The target was a DUF4440 domain-containing protein from Gammaproteobacteria.

Target sequence: MKQLSEIRSNWHNSFLRGDVEILKDIEMPSFKAVNELGIECRDARYSTINKRVSDGRWFKSSVYASDVSLDILELGDTCIITGLGEIRSKDSTIRRIFFSEIWIKINEGWKINQIHTSNANI

Starting nanobody, numbered sequentially along the chain: QVQLVESGGGLVQAGGSLRLSCAASGRTFSNDPMGWFRQAPGKEREFVAVVNWDGTSTDYAHSVKGRFTISRDNAKNTVYLQMNSLKPEDTAVYYCAVERLLSGGQAKYYWGQGTQVTVSS

Computed backbone of the complex, before any changes:
Amino acid sequence: MKQLSEIRSNWHNSFLRGDVEILKDIEMPSFKAVNELGIECRDARYSTINKRVSDGRWFKSSVYASDVSLDILELGDTCIITGLGEIRSKDSTIRRIFFSEIWIKINEGWKINQIHTSNANI
Amino acid sequence: QVQLVESGGGLVQAGGSLRLSCAASGRTFSNDPMGWFRQAPGKEREFVAVVNWDGTSTDYAHSVKGRFTISRDNAKNTVYLQMNSLKPEDTAVYYCAVERLLSGGQAKYYWGQGTQVTVSS
């Protein structure tokens, strides 16, 4: 079973690439993304992501995610990860994001069930 | 705070040209797609044109292809719309927009106040 940090890194990279097949493998069926536009359920957002990727209106292929700081709270088979992250391109920070993530350990490994994000100033 | 300010609108005869500009302030948008939408009286706001971060990819509404050209100057945090061969049906308020992708995959739109374009016969 992979370490949570490796699975989490794969999840972040897959989102930035818009790889919905990998996202579906890591996200619980009940997964929700919460942001200032509201609450987005897992399957409803996949068609949006696919369309934006095919239209060339998704993130640049050169960007990546990096954690500035994080705090991990383990509660049995649940991990809550809270922190500040960045989306970067080369040596530049494009965005800073406060986040709270809920990860659940099941027989198949770690899965993400929720992310809540808000913009942070650079 | 983010502000988008359009300029360059006005009255022009059919067949004429106008160049719209939109200056963004409050933050840099060099890593977000920028675009133009328009709204004629009694109609819904409709997509006109969009340009990606570095200017290498553009898309246009079918009704304006070949007549309108979108471009951007990231050093000035500005997007442009060159409108040629204008027709009366191009009459609308033109809005500058920035698309910022969020964690769910949808985009938040930042809107300008709009600039009136009137094309007379």
């Amino acid at each position: 079973m992979k370490q949570l940090s490796e699975i989490r890194s794969n999840w972040h990279n897959s989102f930035l690439r818009g790889d919905v097949e990998i996202l579906k493998d890591i996200e619980m069926p009940s997964f929700k993304a919460v942001n200032e536009l509201g609450i987005e359920c897992r399957d409803a957002r996949y068609s949006t992501i696919n369309k934006r990727v095919s239209d060339g209106r998704w993130f640049k292929s050169s960007v990546y995610a990096s954690d500035v700081s994080l705090d991990i709270l383990e509660l049995g088979d649940t991990c809550i990860i809270t922190g500040l992250g960045e989306i970067r391109s080369k040596d530049s920070t494009i965005r800073r994001i406060f986040f709270s993530e809920i990860w659940i350990k099941i027989n198949e490994g770690w899965k993400i069930n929720q992310i809540h994000t808000s913009n942070a100033n650079i | 705070q983010v502000q988008l300010v359009e300029s360059g609108g006005g009255l022009v005869q059919a067949g004429g040209s106008l160049r719209l500009s939109c200056a963004a302030s409050g933050r840099t948008f060099s890593n977000d797609p920028m675009g133009w939408f328009r709204q004629a009286p009694g109609k819904e706001r409709e997509f006109v044109a969009v340009v990606n971060w570095d200017g290498t990819s553009t898309d246009y509404a079918h009704s304006v292809k070949g007549r309108f050209t979108i471009s951007r100057d990231n050093a000035k945090n500005t997007v442009y719309l060159q409108m040629n061969s204008l027709k009366p049906e191009d009459t609308a308020v033109y809005y500058c927009a920035v698309e910022r992708l969020l964690s769910g995959g949808q985009a938040k739109y930042y809107w300008g106040q709009g600039t009136q374009v009137t094309v007379s016969s």

Every structure and binding outcome described here was predicted by computation, and none was measured.

The first variant placed G104V in the binder's CDR3, and predicted affinity fell sharply relative to the starting design. G104 had made a backbone hydrogen bond to R45, on a target helix, whereas the valine variant could not be placed reliably on the target. Glycine takes up little room and allows backbone angles that other residues resist, so a branched side chain may have crowded the site or bent the loop. The starting sequence remained the working design.

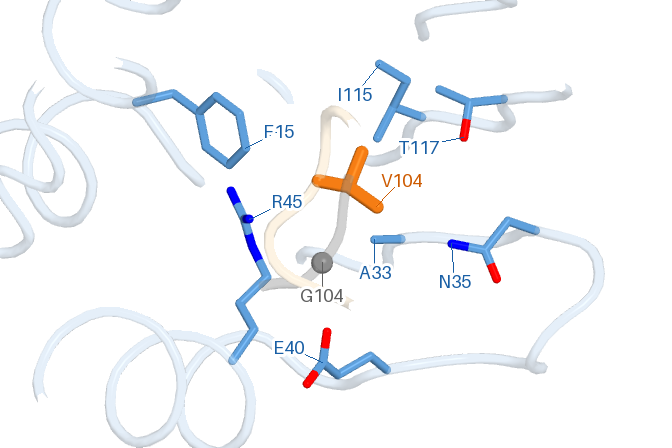
G104V is shown with target N35, E40 and R45 nearby, with the old side chain in gray, the new one in orange and the target's residues in blue. Here and below, any dashes link polar atoms that lie close in one sampled model; the text counts only contacts that most of the models share.

When the binder took on E99L, also in CDR3, the result was a large predicted loss of binding. E99 had formed salt bridges with target R52 and R57, and without it the model found no dependable binding mode. Leucine cannot pair with either arginine, which suggested that this basic patch needed an acidic partner. The glutamate stayed.

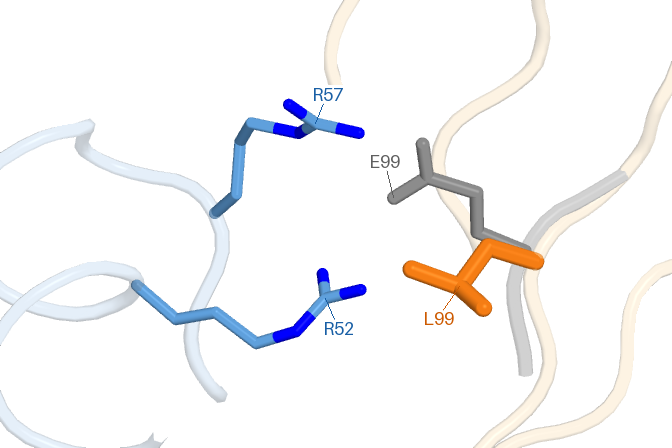
The E99L variant is laid onto the earlier design's pose, beside target R52 and R57.

For the binder carrying L102A and S103T in CDR3, predicted association was disfavored relative to the working design. L102 had rested against target N35, E36 and L37, while S103 hydrogen-bonded to N35 and T117. The variant's position on the target was uncertain. Alanine offers much less packing surface than leucine, and threonine keeps the hydroxyl but adds a branch next to the backbone. Either could have mattered, and neither was kept.

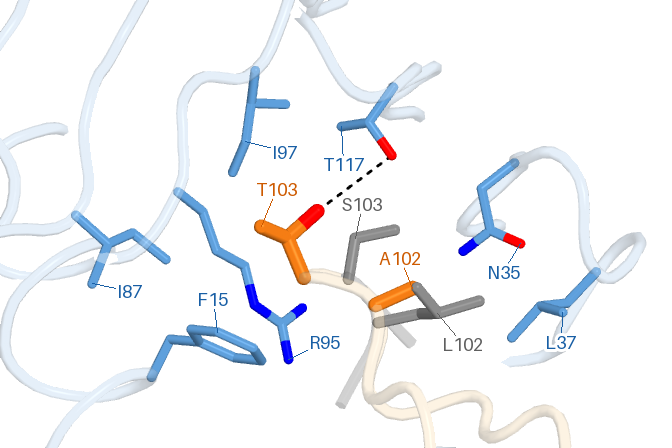
L102A and S103T are shown with target N35, L37, R95 and T117.

The next variant introduced L101Y in CDR3, and modelled affinity dropped steeply. The leucine had lain against target R52, W58 and F59, with its backbone hydrogen-bonded to R95. With tyrosine, no trustworthy complex emerged. Aromatic neighbors might seem to invite another ring, but a long, rigid side chain with a polar tip probably did not fit the space among them. The change was dropped.

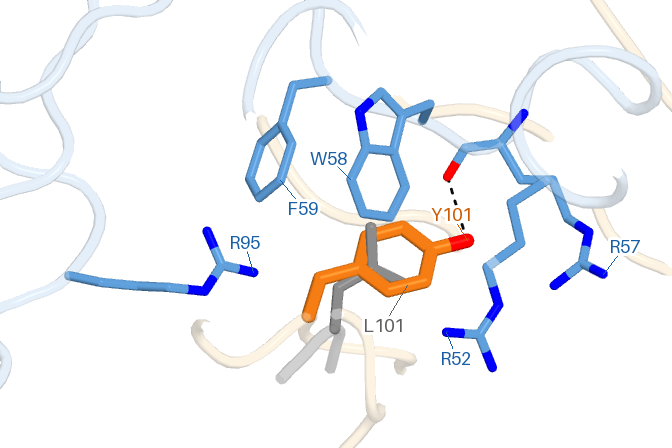
L101Y is shown among target R52, W58, F59 and R95.

With L101I at the same position, the result was a predicted improvement in binding. Isoleucine kept the packing against target W58 and F59 and the backbone bond to R95, though it gave up the contact with R52. Elsewhere, binder Y109 gained a hydrogen bond to target R57, and binder D59 came near the like-charged target D55. These mixed shifts did not fully explain the gain, but a compact aliphatic side chain seemed to suit the site, and branching near the backbone may have steadied the loop. L101I entered the working design.

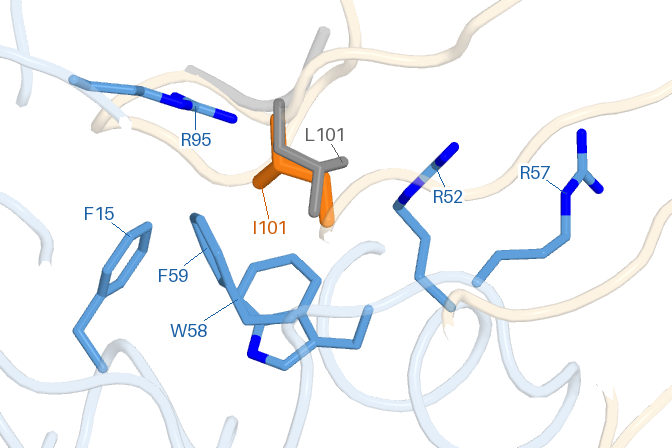
L101I is shown with target F15, R52, W58, F59 and R95.

For the binder carrying L102P and S103D, association was predicted to be strongly disfavored. The leucine's packing along target N35, E36 and L37 and the serine's hydrogen bonds to N35 and T117 gave way to a complex too uncertain to interpret. Proline restricts the backbone and removes its amide hydrogen, while aspartate brings a charge to a closely contacted position. This variant alone could not separate those effects, and the pair was discarded.

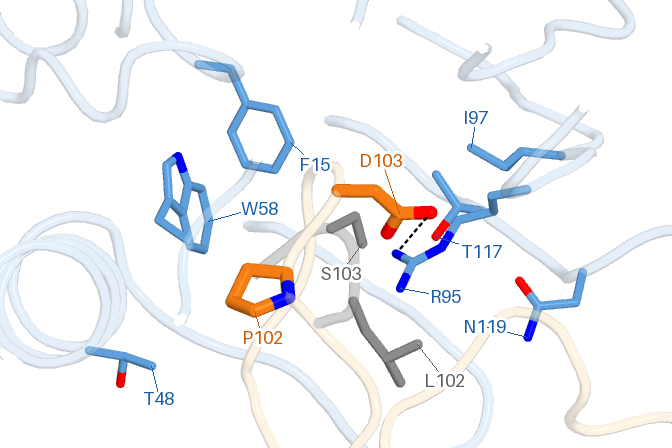
L102P and S103D are shown with target F15, W58, R95 and T117.

A variant with N31D in CDR1 roughly matched the working design in predicted affinity. The asparagine had been touching target I94, and aspartate kept that contact while adding a salt bridge to target K60. The backbone bond to target R45 also moved from binder G104 to S103. A charge pair on a target loop may earn little once the cost of shedding water is paid, which could explain the even result. N31 was retained.

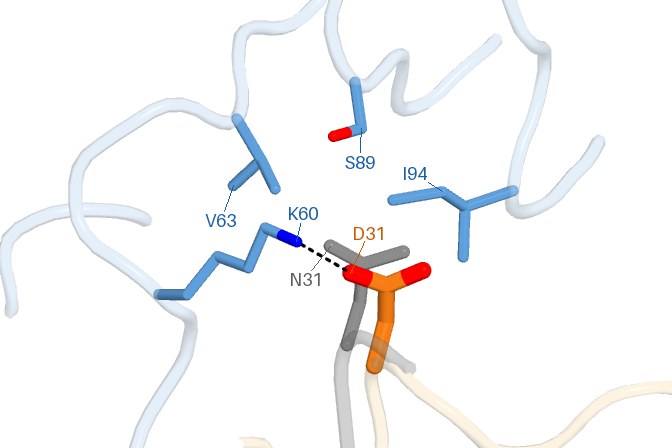
N31D is shown with target K60, S89 and I94.

When the binder took on S57R in CDR2 and R100L in CDR3, predicted binding improved. Binder S57 had only grazed target D55 and G56, whereas the longer arginine hydrogen-bonded to the backbone of target S54 and lay against G56. At position 100, leucine preserved the packing against target R95 without putting a second positive charge beside it.

Binder N31 also gained a hydrogen bond to target S89, and the backbone bond to R45 passed from G104 to S103. Binder Q106 lost its contact with target E40, and Y109 its bond to target R57. Longer reach and relief of repulsion were both plausible causes of the gain, but neither change was tested alone. Both were carried forward.

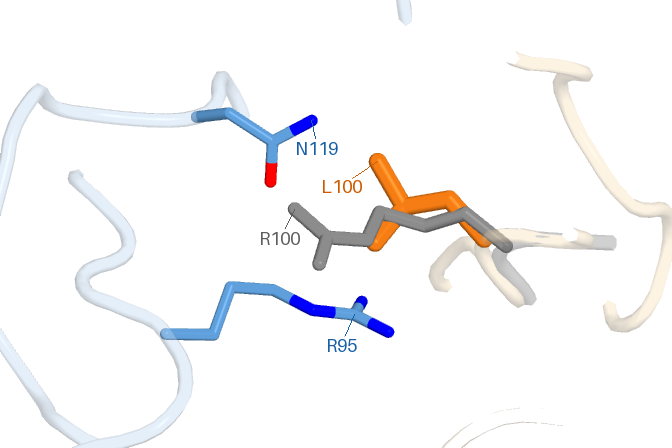
R100L is shown beside target R95 and N119.

For the binder carrying K108N in CDR3, modelled association was on par with the working design. The lysine's salt bridge to target E36 became a hydrogen bond to the same residue, and the asparagine also touched L37. A neutral polar contact apparently served this target loop about as well as a charge pair. The working design kept K108.

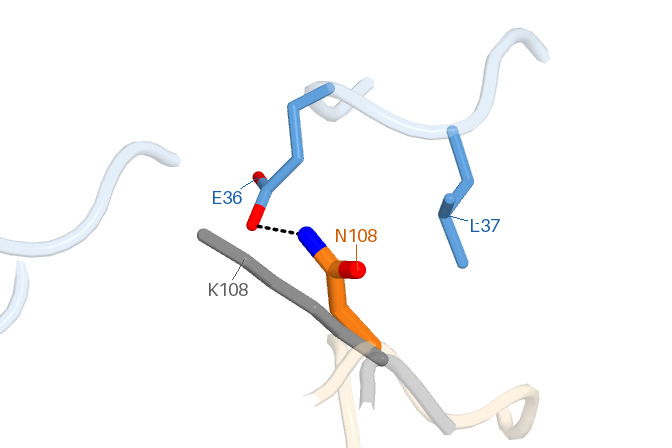
K108N is shown beside target E36 and L37.

The next variant combined R57I and Y109Q on the binder, and predicted affinity decreased greatly. Binder R57 had bonded to the backbone of target S54 and packed against G56, while Y109 only brushed target R57. The variant had no well-defined placement. Isoleucine cannot make the arginine's side-chain hydrogen bond, but the tyrosine may also have been supporting the CDR3 loop, so the loss could not be assigned to either change. Both were set aside.

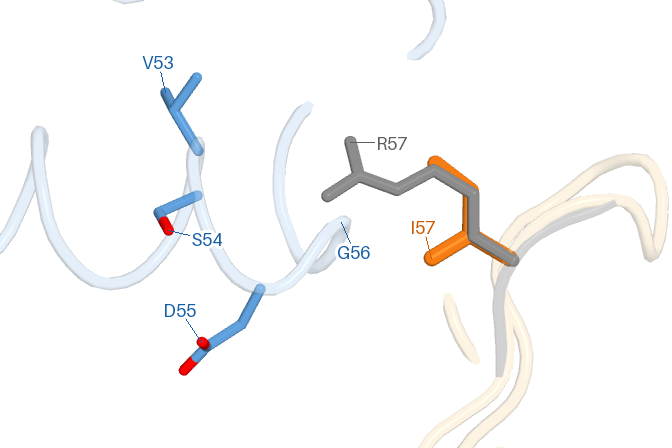
R57I is shown with the variant laid onto the earlier design's pose, near target S54, D55 and G56.

With W53E in CDR2, the result was a predicted loss of binding. Tryptophan had packed against target K60, and glutamate still did so, but it formed no salt bridge despite the opposite charge. The broad indole ring probably covered the lysine's hydrocarbon stem better than a small, strongly hydrated side chain could. W53 stayed.

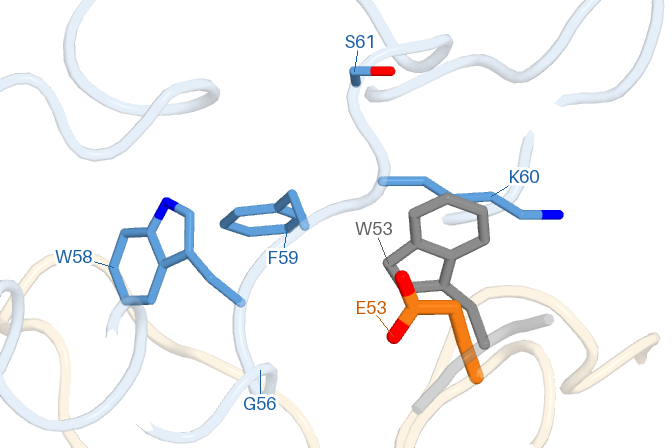
W53E is shown with target G56, W58, F59 and K60.

For the binder carrying W53F and I101W, predicted association was heavily disfavored. W53 had contacted target K60, and I101 had sat against W58 and F59 with a backbone bond to R95, but the variant yielded no credible arrangement of the chains. Crowding by tryptophan at 101 would agree with the earlier tyrosine result, although the smaller ring at 53 could also have contributed. Neither change was adopted.

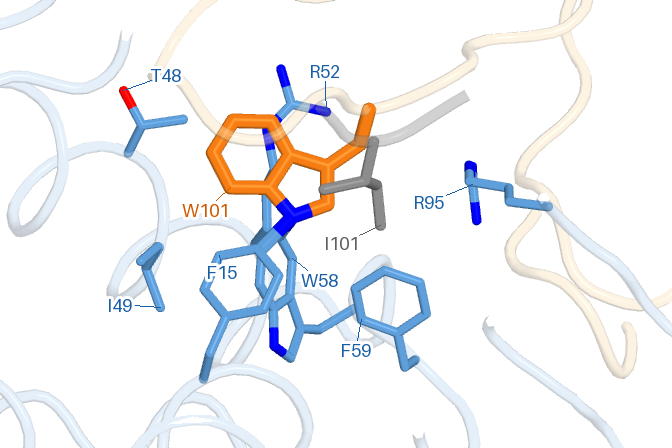
I101W is shown among target R52, W58, F59 and R95.

A variant with E99R and G104N had far lower predicted affinity than the working design. E99 had been paired with target R52 and R57, while G104 by then lay only lightly against target A33, N35, E40 and R45. The new complex could not be modelled with confidence. Arginine at 99 would face a patch of its own charge, and asparagine at 104 would add bulk and limit the backbone. Each position had already proved sensitive on its own, so both may have contributed, and both were left as they were.

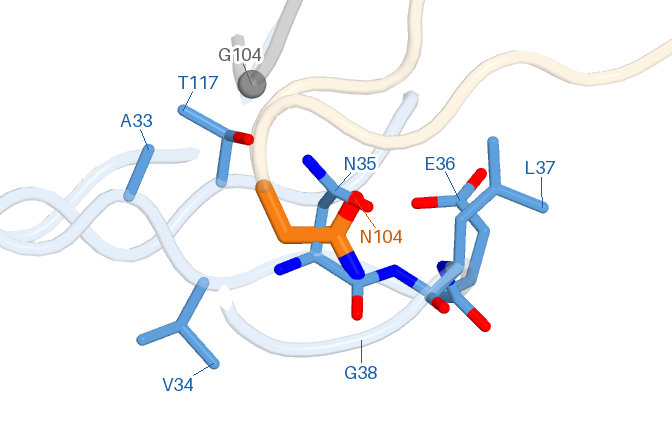
G104N is shown with the variant laid onto the earlier design's pose, near target A33, N35, E36 and T117.

When the binder took on D32Y in CDR1, there was essentially no change in predicted binding. D32 had formed a salt bridge with target R95 in the starting design but no longer held a consistent contact. Tyrosine reached the backbone of target I94 with a hydrogen bond, and binder K108 gained packing against E36. The new bond may simply have replaced one to water, and the change was not kept.

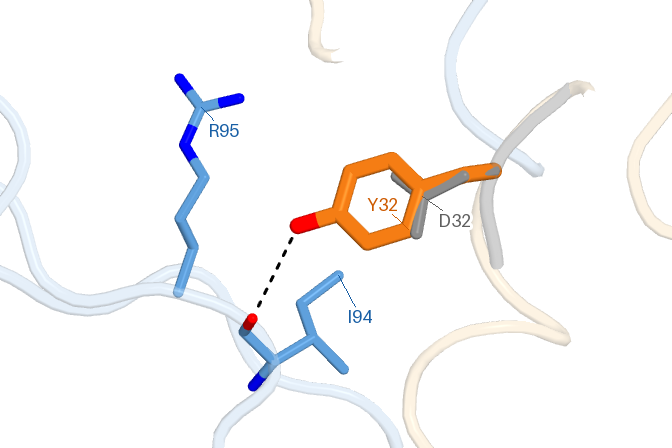
D32Y is shown beside target I94 and R95.

For the binder carrying S103D alone, computed association was about level with the working design. Aspartate preserved the serine's hydrogen bonds to target N35 and T117, its packing on T117 and its backbone bond to R45. It added packing against A33, N35 and I115 and a hydrogen bond to the backbone of V34, while binder K108 again gained packing on E36.

The cost of partly burying a charge against these target strands may have offset the extra contacts. That aspartate was tolerated also pointed to proline as the likelier problem in the L102P and S103D pair, although the working design had changed since then. S103 was retained at this stage.

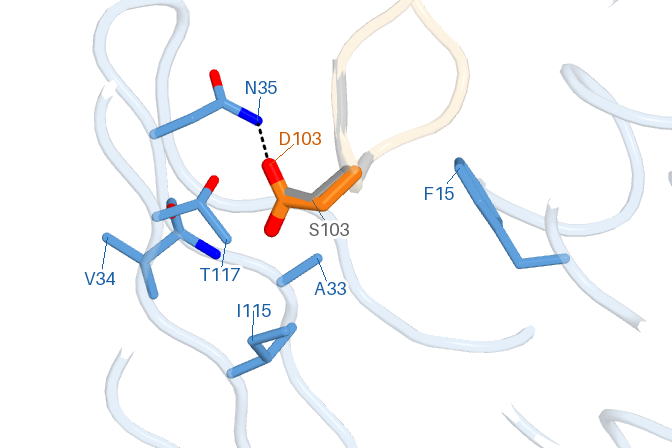
S103D is shown with target A33, V34, N35, I115 and T117.

The next variant paired P33N in CDR1 with S103D, and predicted affinity rose greatly. Proline had only packed against target R57, whereas asparagine kept that contact and added a hydrogen bond to its backbone. D103 made much the same contacts as it had alone, apart from the bond to V34. Binder N52 gained a hydrogen bond to the backbone of target G56. Binder V2 packed against target I122 and R27 bonded to its backbone, while L100 lost its contact with R95.

Because S103D alone had been neutral in the same working design, P33N made the difference, either by itself or in cooperation with the aspartate. Replacing proline supplied hydrogen-bond donors and may have freed CDR1 to settle more closely against the target. Both changes were kept.

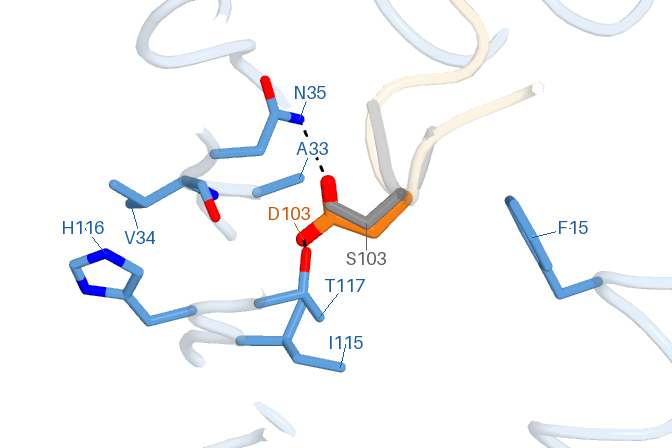
S103D, from the variant that also carried P33N, is shown with target A33, N35, I115 and T117.

That variant was the best overall, carrying P33N, S57R, R100L, L101I and S103D. Its interface was modelled with confidence, and it was predicted to bind far better than the starting design.

Final sequence: QVQLVESGGGLVQAGGSLRLSCAASGRTFSNDNMGWFRQAPGKEREFVAVVNWDGTRTDYAHSVKGRFTISRDNAKNTVYLQMNSLKPEDTAVYYCAVELILDGGQAKYYWGQGTQVTVSS

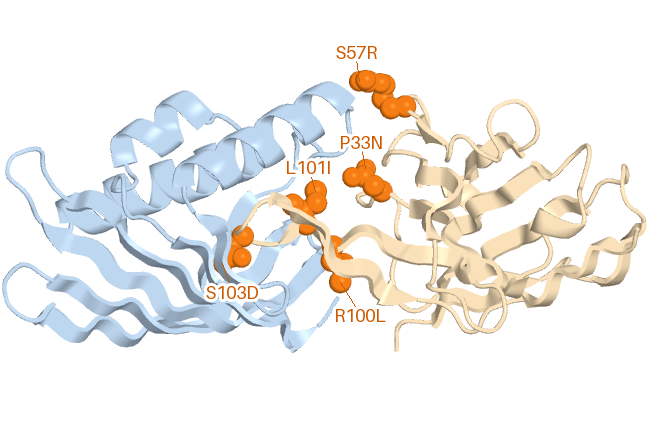
The whole final complex is shown with the target in pale blue, the binder in pale orange and the side chains that differ from the start as orange spheres.

Taken together, the predictions favored a binder anchored by CDR3. They called for an acid at binder position 99 to meet target R52 and R57, a compact aliphatic residue at 101 against W58 and F59, with isoleucine preferred, and glycine at 104. Leucine at 102, along target N35 to L37, was worth preserving, though it was only ever replaced alongside another change. Position 103 accepted serine or aspartate as a hydrogen-bonding partner for target N35 and T117.

Around that core, the predictions favored tryptophan at binder 53 against target K60, and polar side chains able to reach the target backbone from S54 to R57. These were asparagine at 33, tested only with D103, and arginine at 57, introduced together with leucine at 100. The changes to avoid were large rings at 101, loss of the acid at 99, added bulk at 104, glutamate at 53 and probably proline at 102. New polar contacts from binder positions 31, 32 and 108 left predicted binding about where it was.